# Tuning a minibinder against diadenosine hexaphosphate hydrolase

The surface of diadenosine hexaphosphate hydrolase considered here has two parts: a β-strand carrying polar and aromatic side chains, and a helical face beside it. The binder is a 63-residue miniprotein with helices and strands of its own. All structures, and the effects of all substitutions, are computed predictions rather than measurements.

Target sequence: MLVRNCAGGVVFSGEKVFLLKNEKDEWVLPKGVLKNGDYPDEVALRRVREETGIQAEIISTAGNTNYEFFSVTRQRPVCNKITWYIMKSLDDKFEINKDENFTDGGYFTIEEALQKITYSQDRSLINCSYSKYCEVENSDAVGF

Starting binder: DKEELERVMDLLLFTEEEKEQVRKNIDKTPHSLEPTPDGFLEIKIPYPFGGRFFSLDLFFKIN

The two are predicted to dock like this:
Amino acid sequence: MLVRNCAGGVVFSGEKVFLLKNEKDEWVLPKGVLKNGDYPDEVALRRVREETGIQAEIISTAGNTNYEFFSVTRQRPVCNKITWYIMKSLDDKFEINKDENFTDGGYFTIEEALQKITYSQDRSLINCSYSKYCEVENSDAVGF
Amino acid sequence: DKEELERVMDLLLFTEEEKEQVRKNIDKTPHSLEPTPDGFLEIKIPYPFGGRFFSLDLFFKIN
């Protein structure tokens, strides 16, 4: 079985989360594949910047999503393993990287994002990540 | 424990269709719902759906 290790970010700004739309008309989260010697957190931050133009900071781990499928093109089983980080952006600036074949993107309210996101694993991830993001943000706001 | 699994699937925002796939396969596959010392729940729920096999390894705040 071919294993592809990936890393990505769930990027929040205020009460909104960033989504990308790919050439298949799927709403997805920014991520990239790890290569030899890569660290997951560094790849996640780099791919967020490259795909969305966002400079973000990691505030926590979000978890992992994994899925297995049979690749007809490769004629073998493939397992994608994605490490996710909860990220915060300090401003609303972004620029969708159309050279990476993304056709749309932006910040959406959580309600909008949960309805737009294409894959159920990503929906679960957004909901869980927002809860943890709110805990961190609320602790900073209330803790004085 | 079946009640805890149902609660977790609700927290994960699973559709009823996804829940049925989990219920059908939960006794056939390794899975876990383990509390952590810091008050989160570590879950591993493998299930088939849409011609693929999925696994979620997430952490939740337990209320």
């Amino acid at each position: 079985m071919l294993v592809r290790n990936c890393a990505g970010g769930v990027v929040f700004s205020g009460e909104k989360v960033f989504l990308l739309k790919n050439e298949k008309d799927e709403w997805v989260l920014p991520k990239g594949v790890l290569k030899n010697g890569d660290y997951p957190d560094e790849v996640a931050l780099r791919r967020v910047r490259e795909e969305t133009g966002i400079q973000a900071e990691i505030i926590s781990t979000a978890g992992n999503t994994n899925y297995e499928f049979f690749s007809v093109t490769r004629q073998r089983p493939v397992c994608n393993k994605i490490t996710w980080y909860i990220m915060k952006s300090l401003d609303d600036k972004f620029e969708i990287n159309k050279d990476e074949n993304f056709t749309d993107g932006g910040y959406f309210t959580i309600e909008e994002a949960l309805q737009k996101i294409t894959y159920s694993q990503d929906r679960s991830l957004i909901n869980c990540s927002y809860s943890k993001y709110c805990e961190v943000e609320n602790s900073d706001a209330v803790g004085f | 424990d079946k009640e805890e699994l149902e609660r977790v699937m609700d927290l994960l925002l699973f559709t009823e269709e996804e829940k049925e796939q989990v219920r059908k396969n939960i006794d056939k596959t390794p899975h876990s719902l383990e509390p952590t010392p810091d008050g989160f729940l570590e879950i591993k729920i493998p299930y088939p759906f849409g011609g693929r096999f999925f696994s979620l390894d997430l952490f939740f705040k337990i209320n």

On the target, the strand portion runs from Ala62 to Phe70 and the helical portion from Ser120 to Glu135. Every substitution is in the binder, and each mutant is compared with the reference, the best design so far. The first reference is the starting design, which cannot be placed reliably on the target.

## 1. L13Q

Binder Leu13, a loop residue with no known target partner, becomes a polar glutamine. Is L13Q predicted to improve binding?

No, it makes predicted binding worse. The mutant has no reliable placement either, so contacts cannot explain the result.

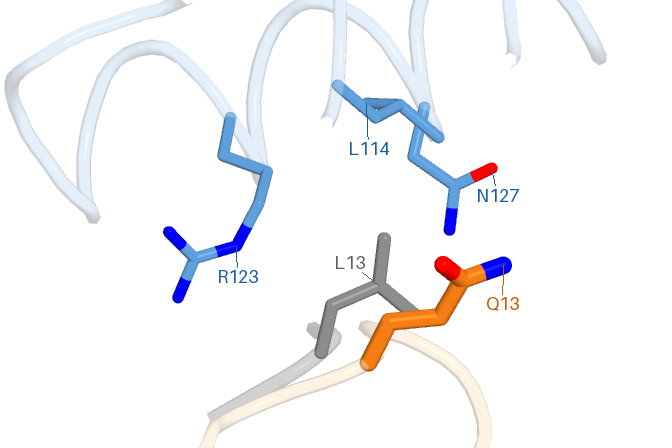
L13Q near target Leu114, Arg123 and Asn127, with the old side chain in gray, the new one in orange and target residues in blue. Only one of the repeated predictions is pictured each time, with dashes for its possible hydrogen bonds; only those that persist from model to model count as bonds in the text.

## 2. E18T/F54S

Binder Glu18 lies in the second helix and Phe54 in the third strand, neither with assignable contacts. Is modelled binding better after E18T/F54S, or not?

It is worse, and the binder's position remains uncertain. A charge and an aromatic ring disappear together, so their effects cannot be separated.

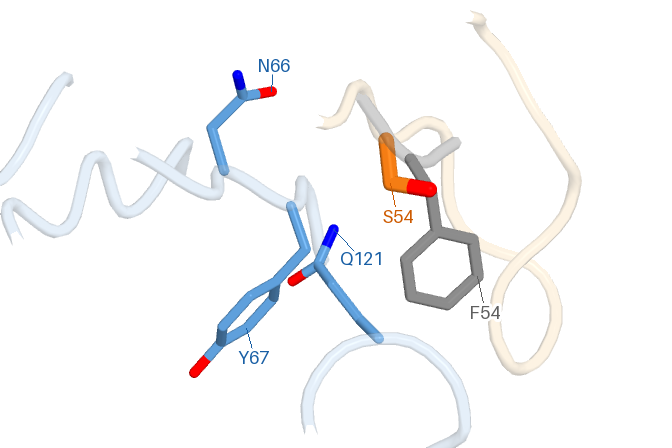
F54S with target Asn66, Tyr67 and Gln121.

## 3. L13R/D57T

The binder gains a positive charge at loop residue Leu13 and loses a negative one at third-strand Asp57, both without known partners. Does L13R/D57T weaken or strengthen the predicted association?

It weakens it. With no dependable complex, the cost cannot be traced to either substitution.

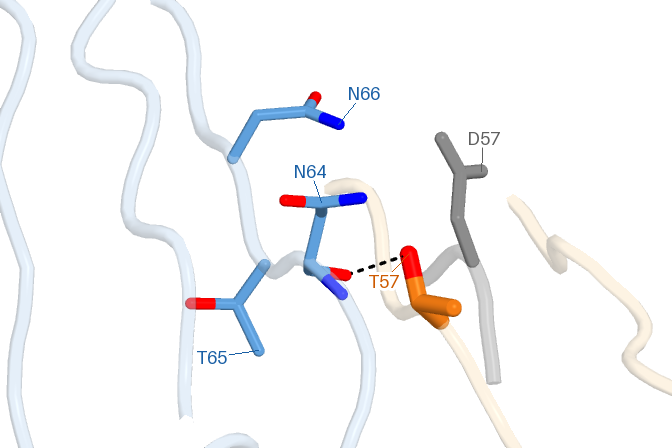
D57T with target Asn64, Thr65 and Asn66.

## 4. L13D/K61H

Binder Leu13 and Lys61, loop residues with unresolved contacts, become aspartate and histidine. In which direction, if any, does L13D/K61H move computed binding?

Downward, and the placement is still unsettled. All three mutants with a polar or charged residue at position 13 fare worse, which hints that leucine is useful there, although only L13Q tests this alone.

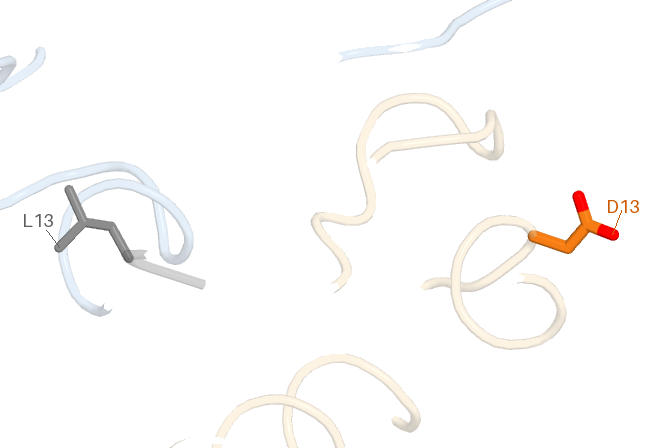
L13D, with the old binder laid onto the new pose and no target residue near enough to draw.

## 5. F14D/K61Y

In the binder's loops, Phe14 trades its ring for an acid and Lys61 trades its charge for a ring. Neither has established contacts. Is F14D/K61Y expected to hold onto the target as well as before?

No, it is expected to hold on less well. No trustworthy interface emerges to show why.

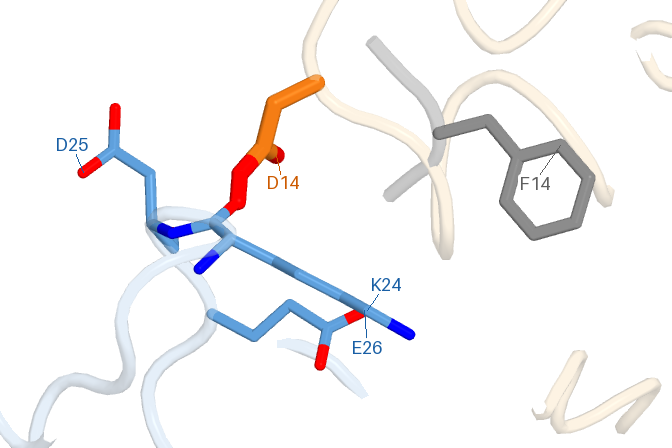
F14D with target Lys24, Asp25 and Glu26, the old binder superimposed on the new pose.

## 6. F54P/F60K

Phe54 and Phe60 both belong to the binder's third strand, and their partners are undetermined. Does F54P/F60K improve predicted binding?

No, it makes it worse, again without a settled placement. Proline lacks the backbone NH used in strand pairing and may disturb the strand, but the lysine could also be responsible.

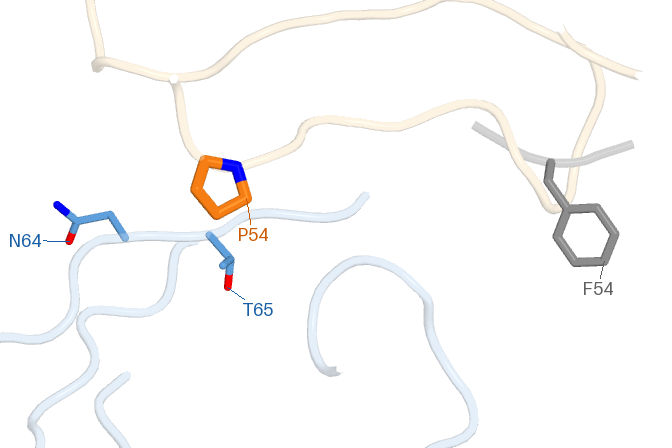
F54P with target Asn64 and Thr65, the old binder overlaid on the new pose.

## 7. L56S

Binder Leu56, another third-strand residue without defined contacts, shrinks to a polar serine. Is computed binding better after L56S, or not?

It is about unchanged, and the starting design remains the reference. Since neither design docks convincingly, the tie says little about this position.

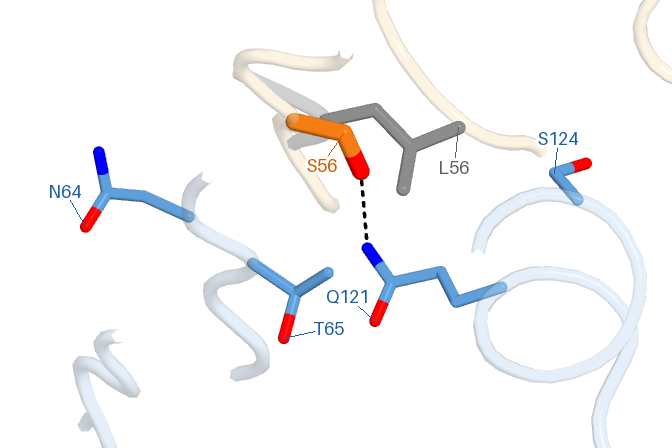
L56S with target Asn64, Thr65, Gln121 and Ser124.

## 8. F60L

Binder Phe60, with no known partner, becomes a smaller but still hydrophobic leucine. Does F60L weaken or strengthen the modelled association?

It strengthens it greatly, and this mutant becomes the reference. The binder now has a credible position, with its third strand alongside the target's strand and Leu60 grazing target Cys128. So light a contact hardly explains the gain. Leucine may fit against the helical face where the rigid ring does not, letting the rest of the interface settle.

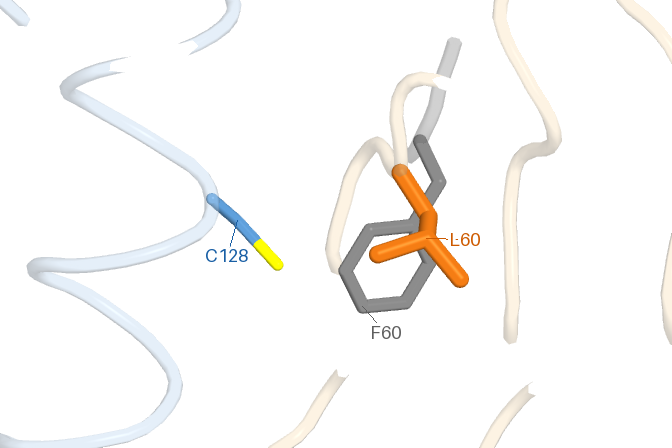
F60L with target Cys128.

## 9. Q21E/L60K

Binder Gln21, in the second helix, has no consistent target contact, while Leu60 just reaches target Cys128. Which way, if at all, does Q21E/L60K shift predicted binding?

Sharply downward, so the reference keeps Gln21 and Leu60. The mutant can no longer be placed with confidence. The cost of bringing a charge against a largely nonpolar cysteine is a plausible cause, though Q21E may contribute.

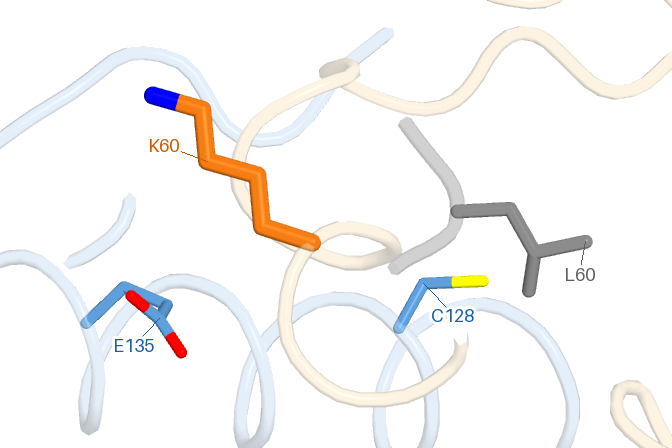
L60K with target Cys128 and Glu135, the mutant laid onto the earlier design's pose.

## 10. L56M/D57E

In the binder's third strand, Leu56 rests against target Thr65 and Gln121, and Asp57 shares a backbone-to-backbone hydrogen bond with target Asn64. Is L56M/D57E predicted to hold onto the target as well as before?

Yes, and even better, so both substitutions enter the reference. Met56 lies against target Gln121 and Ser124. Glu57 keeps the backbone bond while adding a second hydrogen bond and packing with target Asn64. Both side chains keep their chemical character and gain reach, which may help, but neither is tested alone.

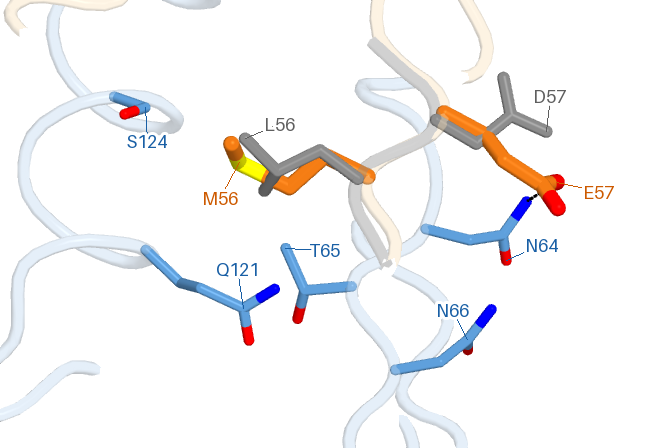
L56M/D57E with target Asn64, Thr65, Asn66, Gln121 and Ser124.

## 11. R7K/F54K

Binder Arg7, in the first helix, makes no lasting target contact, whereas Phe54 sits against target Tyr67 and Gln121. Does R7K/F54K improve modelled binding?

No, it makes it far worse. Lys7 has no steady partner, and Lys54 only brushes target Asn66 and Tyr67, although binder Ser55 gains a hydrogen bond to that asparagine. Looser packing at position 54 in this mutant may be the cost, but R7K cannot be excluded.

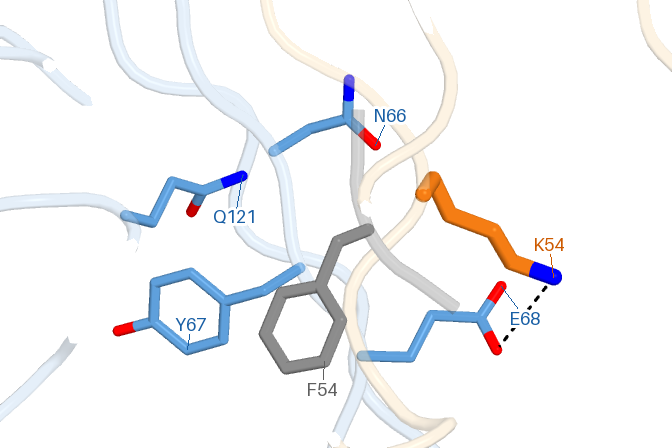
F54K with target Asn66, Tyr67, Glu68 and Gln121.

## 12. N63Q

Asn63, the binder's C-terminal residue, has no regular contact with the target, and glutamine lengthens it by one methylene. Is predicted binding better after N63Q, or not?

It is much worse. Gln63 finds no partner either, and binder Glu57 loses its packing against target Asn64. These small differences do not explain so large a drop.

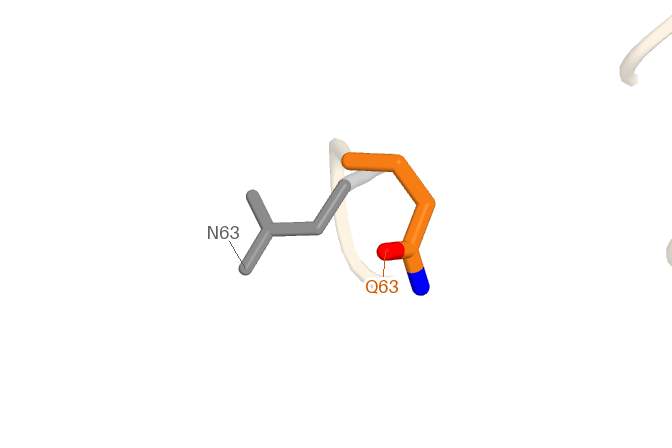
N63Q, with no target residue close enough to draw.

## 13. L33I/F54K

Binder Leu33, in the first strand, has no persistent target contact, while Phe54 leans on target Tyr67 and Gln121. Does L33I/F54K weaken or strengthen the computed association?

It weakens it greatly. Ile33 stays out of steady contact, and Lys54 packs against target Tyr67 but not Gln121. Binder Ser55 again gains a hydrogen bond to target Asn66, while binder Leu60 loses its packing on target Cys128. The binder may sit less snugly on the helical face, through either substitution or both.

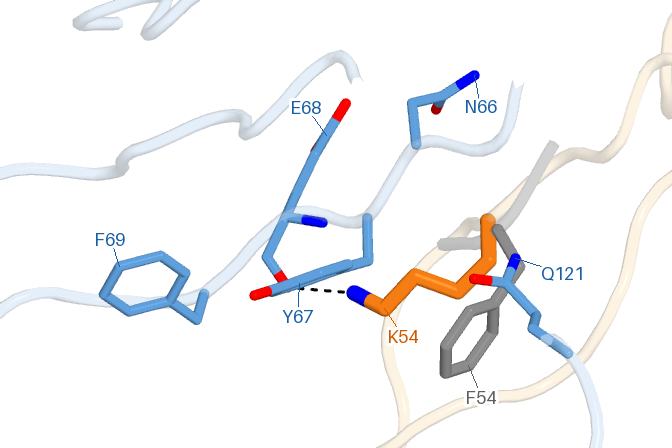
F54K with target Asn66, Tyr67, Glu68, Phe69 and Gln121.

## 14. F53H/E57R

Binder Phe53 and Glu57 pair through the backbone with target Glu68 and Asn64, respectively. Each also packs against its partner, and Glu57 adds another hydrogen bond. In which direction, if any, does F53H/E57R move predicted binding?

Steeply downward, so the reference stands. His53 and Arg57 retain only the backbone pairing, and a new hydrogen bond from binder Ser55 to target Asn66 does not make up the difference. This suggests that side chains matter even where the strands stay paired.

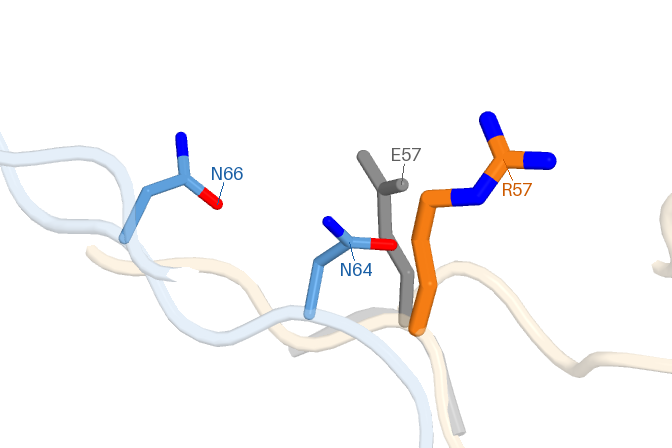
E57R with target Asn64 and Asn66.

## 15. P46R/F54K

Binder Pro46, in the second strand, has no stable target contact, and Phe54 lies against target Tyr67 and Gln121. Is P46R/F54K expected to hold onto the target as well as before?

Yes, and far better, making this mutant the reference. Arg46 forms a salt bridge with target Glu68, and Lys54 packs against both target Tyr67 and Gln121. Binder Arg52 gains packing, and Phe53 a backbone hydrogen bond, with target Glu68, while binder Ser55 bonds to target Asn66. Some contacts go: the hydrogen bonds from binder Leu11 to target Asn127 and from binder Glu57's side chain to target Asn64, and binder Leu13's packing on target Leu114.

Because F54K fares badly with two other partners, P46R is the likelier source of the gain, perhaps by matching the target's negative charge and removing a proline from a strand. It is never tested alone, however, and the two substitutions may cooperate.

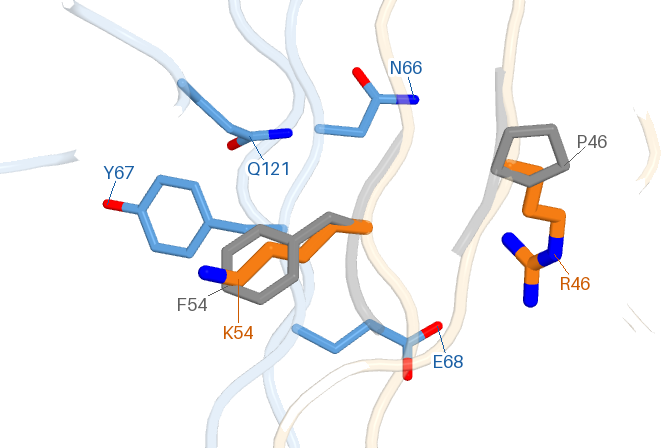
P46R/F54K with target Asn66, Tyr67, Glu68 and Gln121.

## 16. S55L

Binder Ser55, in the third strand, pairs through its backbone with target Asn66, makes a further hydrogen bond to it, and has a backbone hydrogen bond to target Gln121. Does S55L improve predicted binding?

No, it is roughly neutral, and the reference keeps serine. Leu55 preserves the backbone bonds and swaps the extra hydrogen bond for packing on target Asn66. Binder Glu57 regains its hydrogen bond to target Asn64, but binder Arg46 and Phe53 lose their salt bridge and backbone pairing with target Glu68, and binder Met56 leaves target Thr65. Gains and losses appear to cancel.

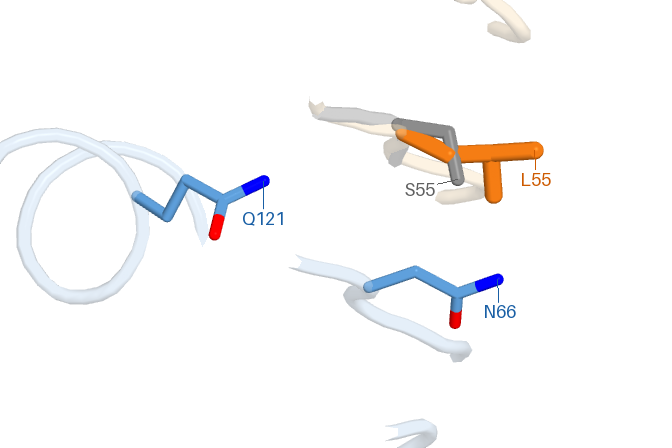
S55L with target Asn66 and Gln121.

## 17. F14D/K54Y

Binder Phe14 skims target Arg123 from its loop, while Lys54 rests on target Tyr67 and Gln121. Is modelled binding better after F14D/K54Y, or not?

It is far worse, and neither substitution is kept. Asp14 packs against target Arg123 and forms a salt bridge with it, and Tyr54 keeps the lysine's partners. However, binder Leu13 loses its backbone hydrogen bond to target Arg123 and its packing on target Asn127, and binder Arg52 comes off target Glu68. The new charge pair may cost the loop its fit. F14D also appears in the unfavorable fifth mutant, but neither case isolates it.

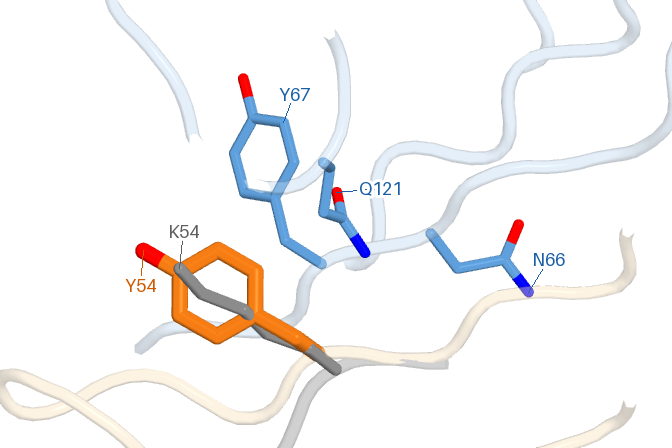
K54Y with target Asn66, Tyr67 and Gln121.

## What this target wants from a binder

The best design is the fifteenth mutant, which carries P46R/F54K/L56M/D57E/F60L relative to the start. It has a confidently modelled interface and is predicted to bind far better than the starting design.

Final binder: DKEELERVMDLLLFTEEEKEQVRKNIDKTPHSLEPTPDGFLEIKIRYPFGGRFKSMELFLKIN

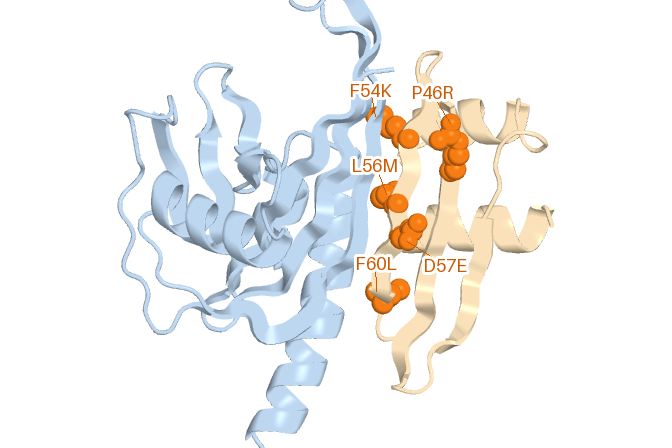
The whole final complex, with the target in pale blue, the binder in pale orange and side chains that differ from the start as orange spheres.

The predictions favor a binder that pairs with the target's strand, joining the backbones of binder positions 53, 55 and 57 to target Glu68, Asn66 and Asn64. Phe53 and Glu57 are preferred over histidine and arginine as a pair, while position 55 accepts serine or leucine. Binder Arg46 and Arg52 supply positive side chains around target Glu68. Position 54 seems to need a side chain that reaches both target Tyr67 and Gln121, which lysine does here only alongside Arg46.

Against the helical face, the predictions favor nonaromatic hydrophobic side chains: binder Met56, Leu58 and Leu60 together cover target Gln121, Ser124, Leu125 and Cys128. Leucine at position 60 is the one gain shown by a single substitution. Binder Leu12, Leu13, Glu18, Phe40 and Lys61 complete the contact with this face.

The predictions disfavor phenylalanine at binder position 60, polar replacements for Leu13 and, for no evident reason, glutamine at position 63. Lysine at 60 and aspartate at 14 also look unfavorable, although both are seen only alongside other substitutions.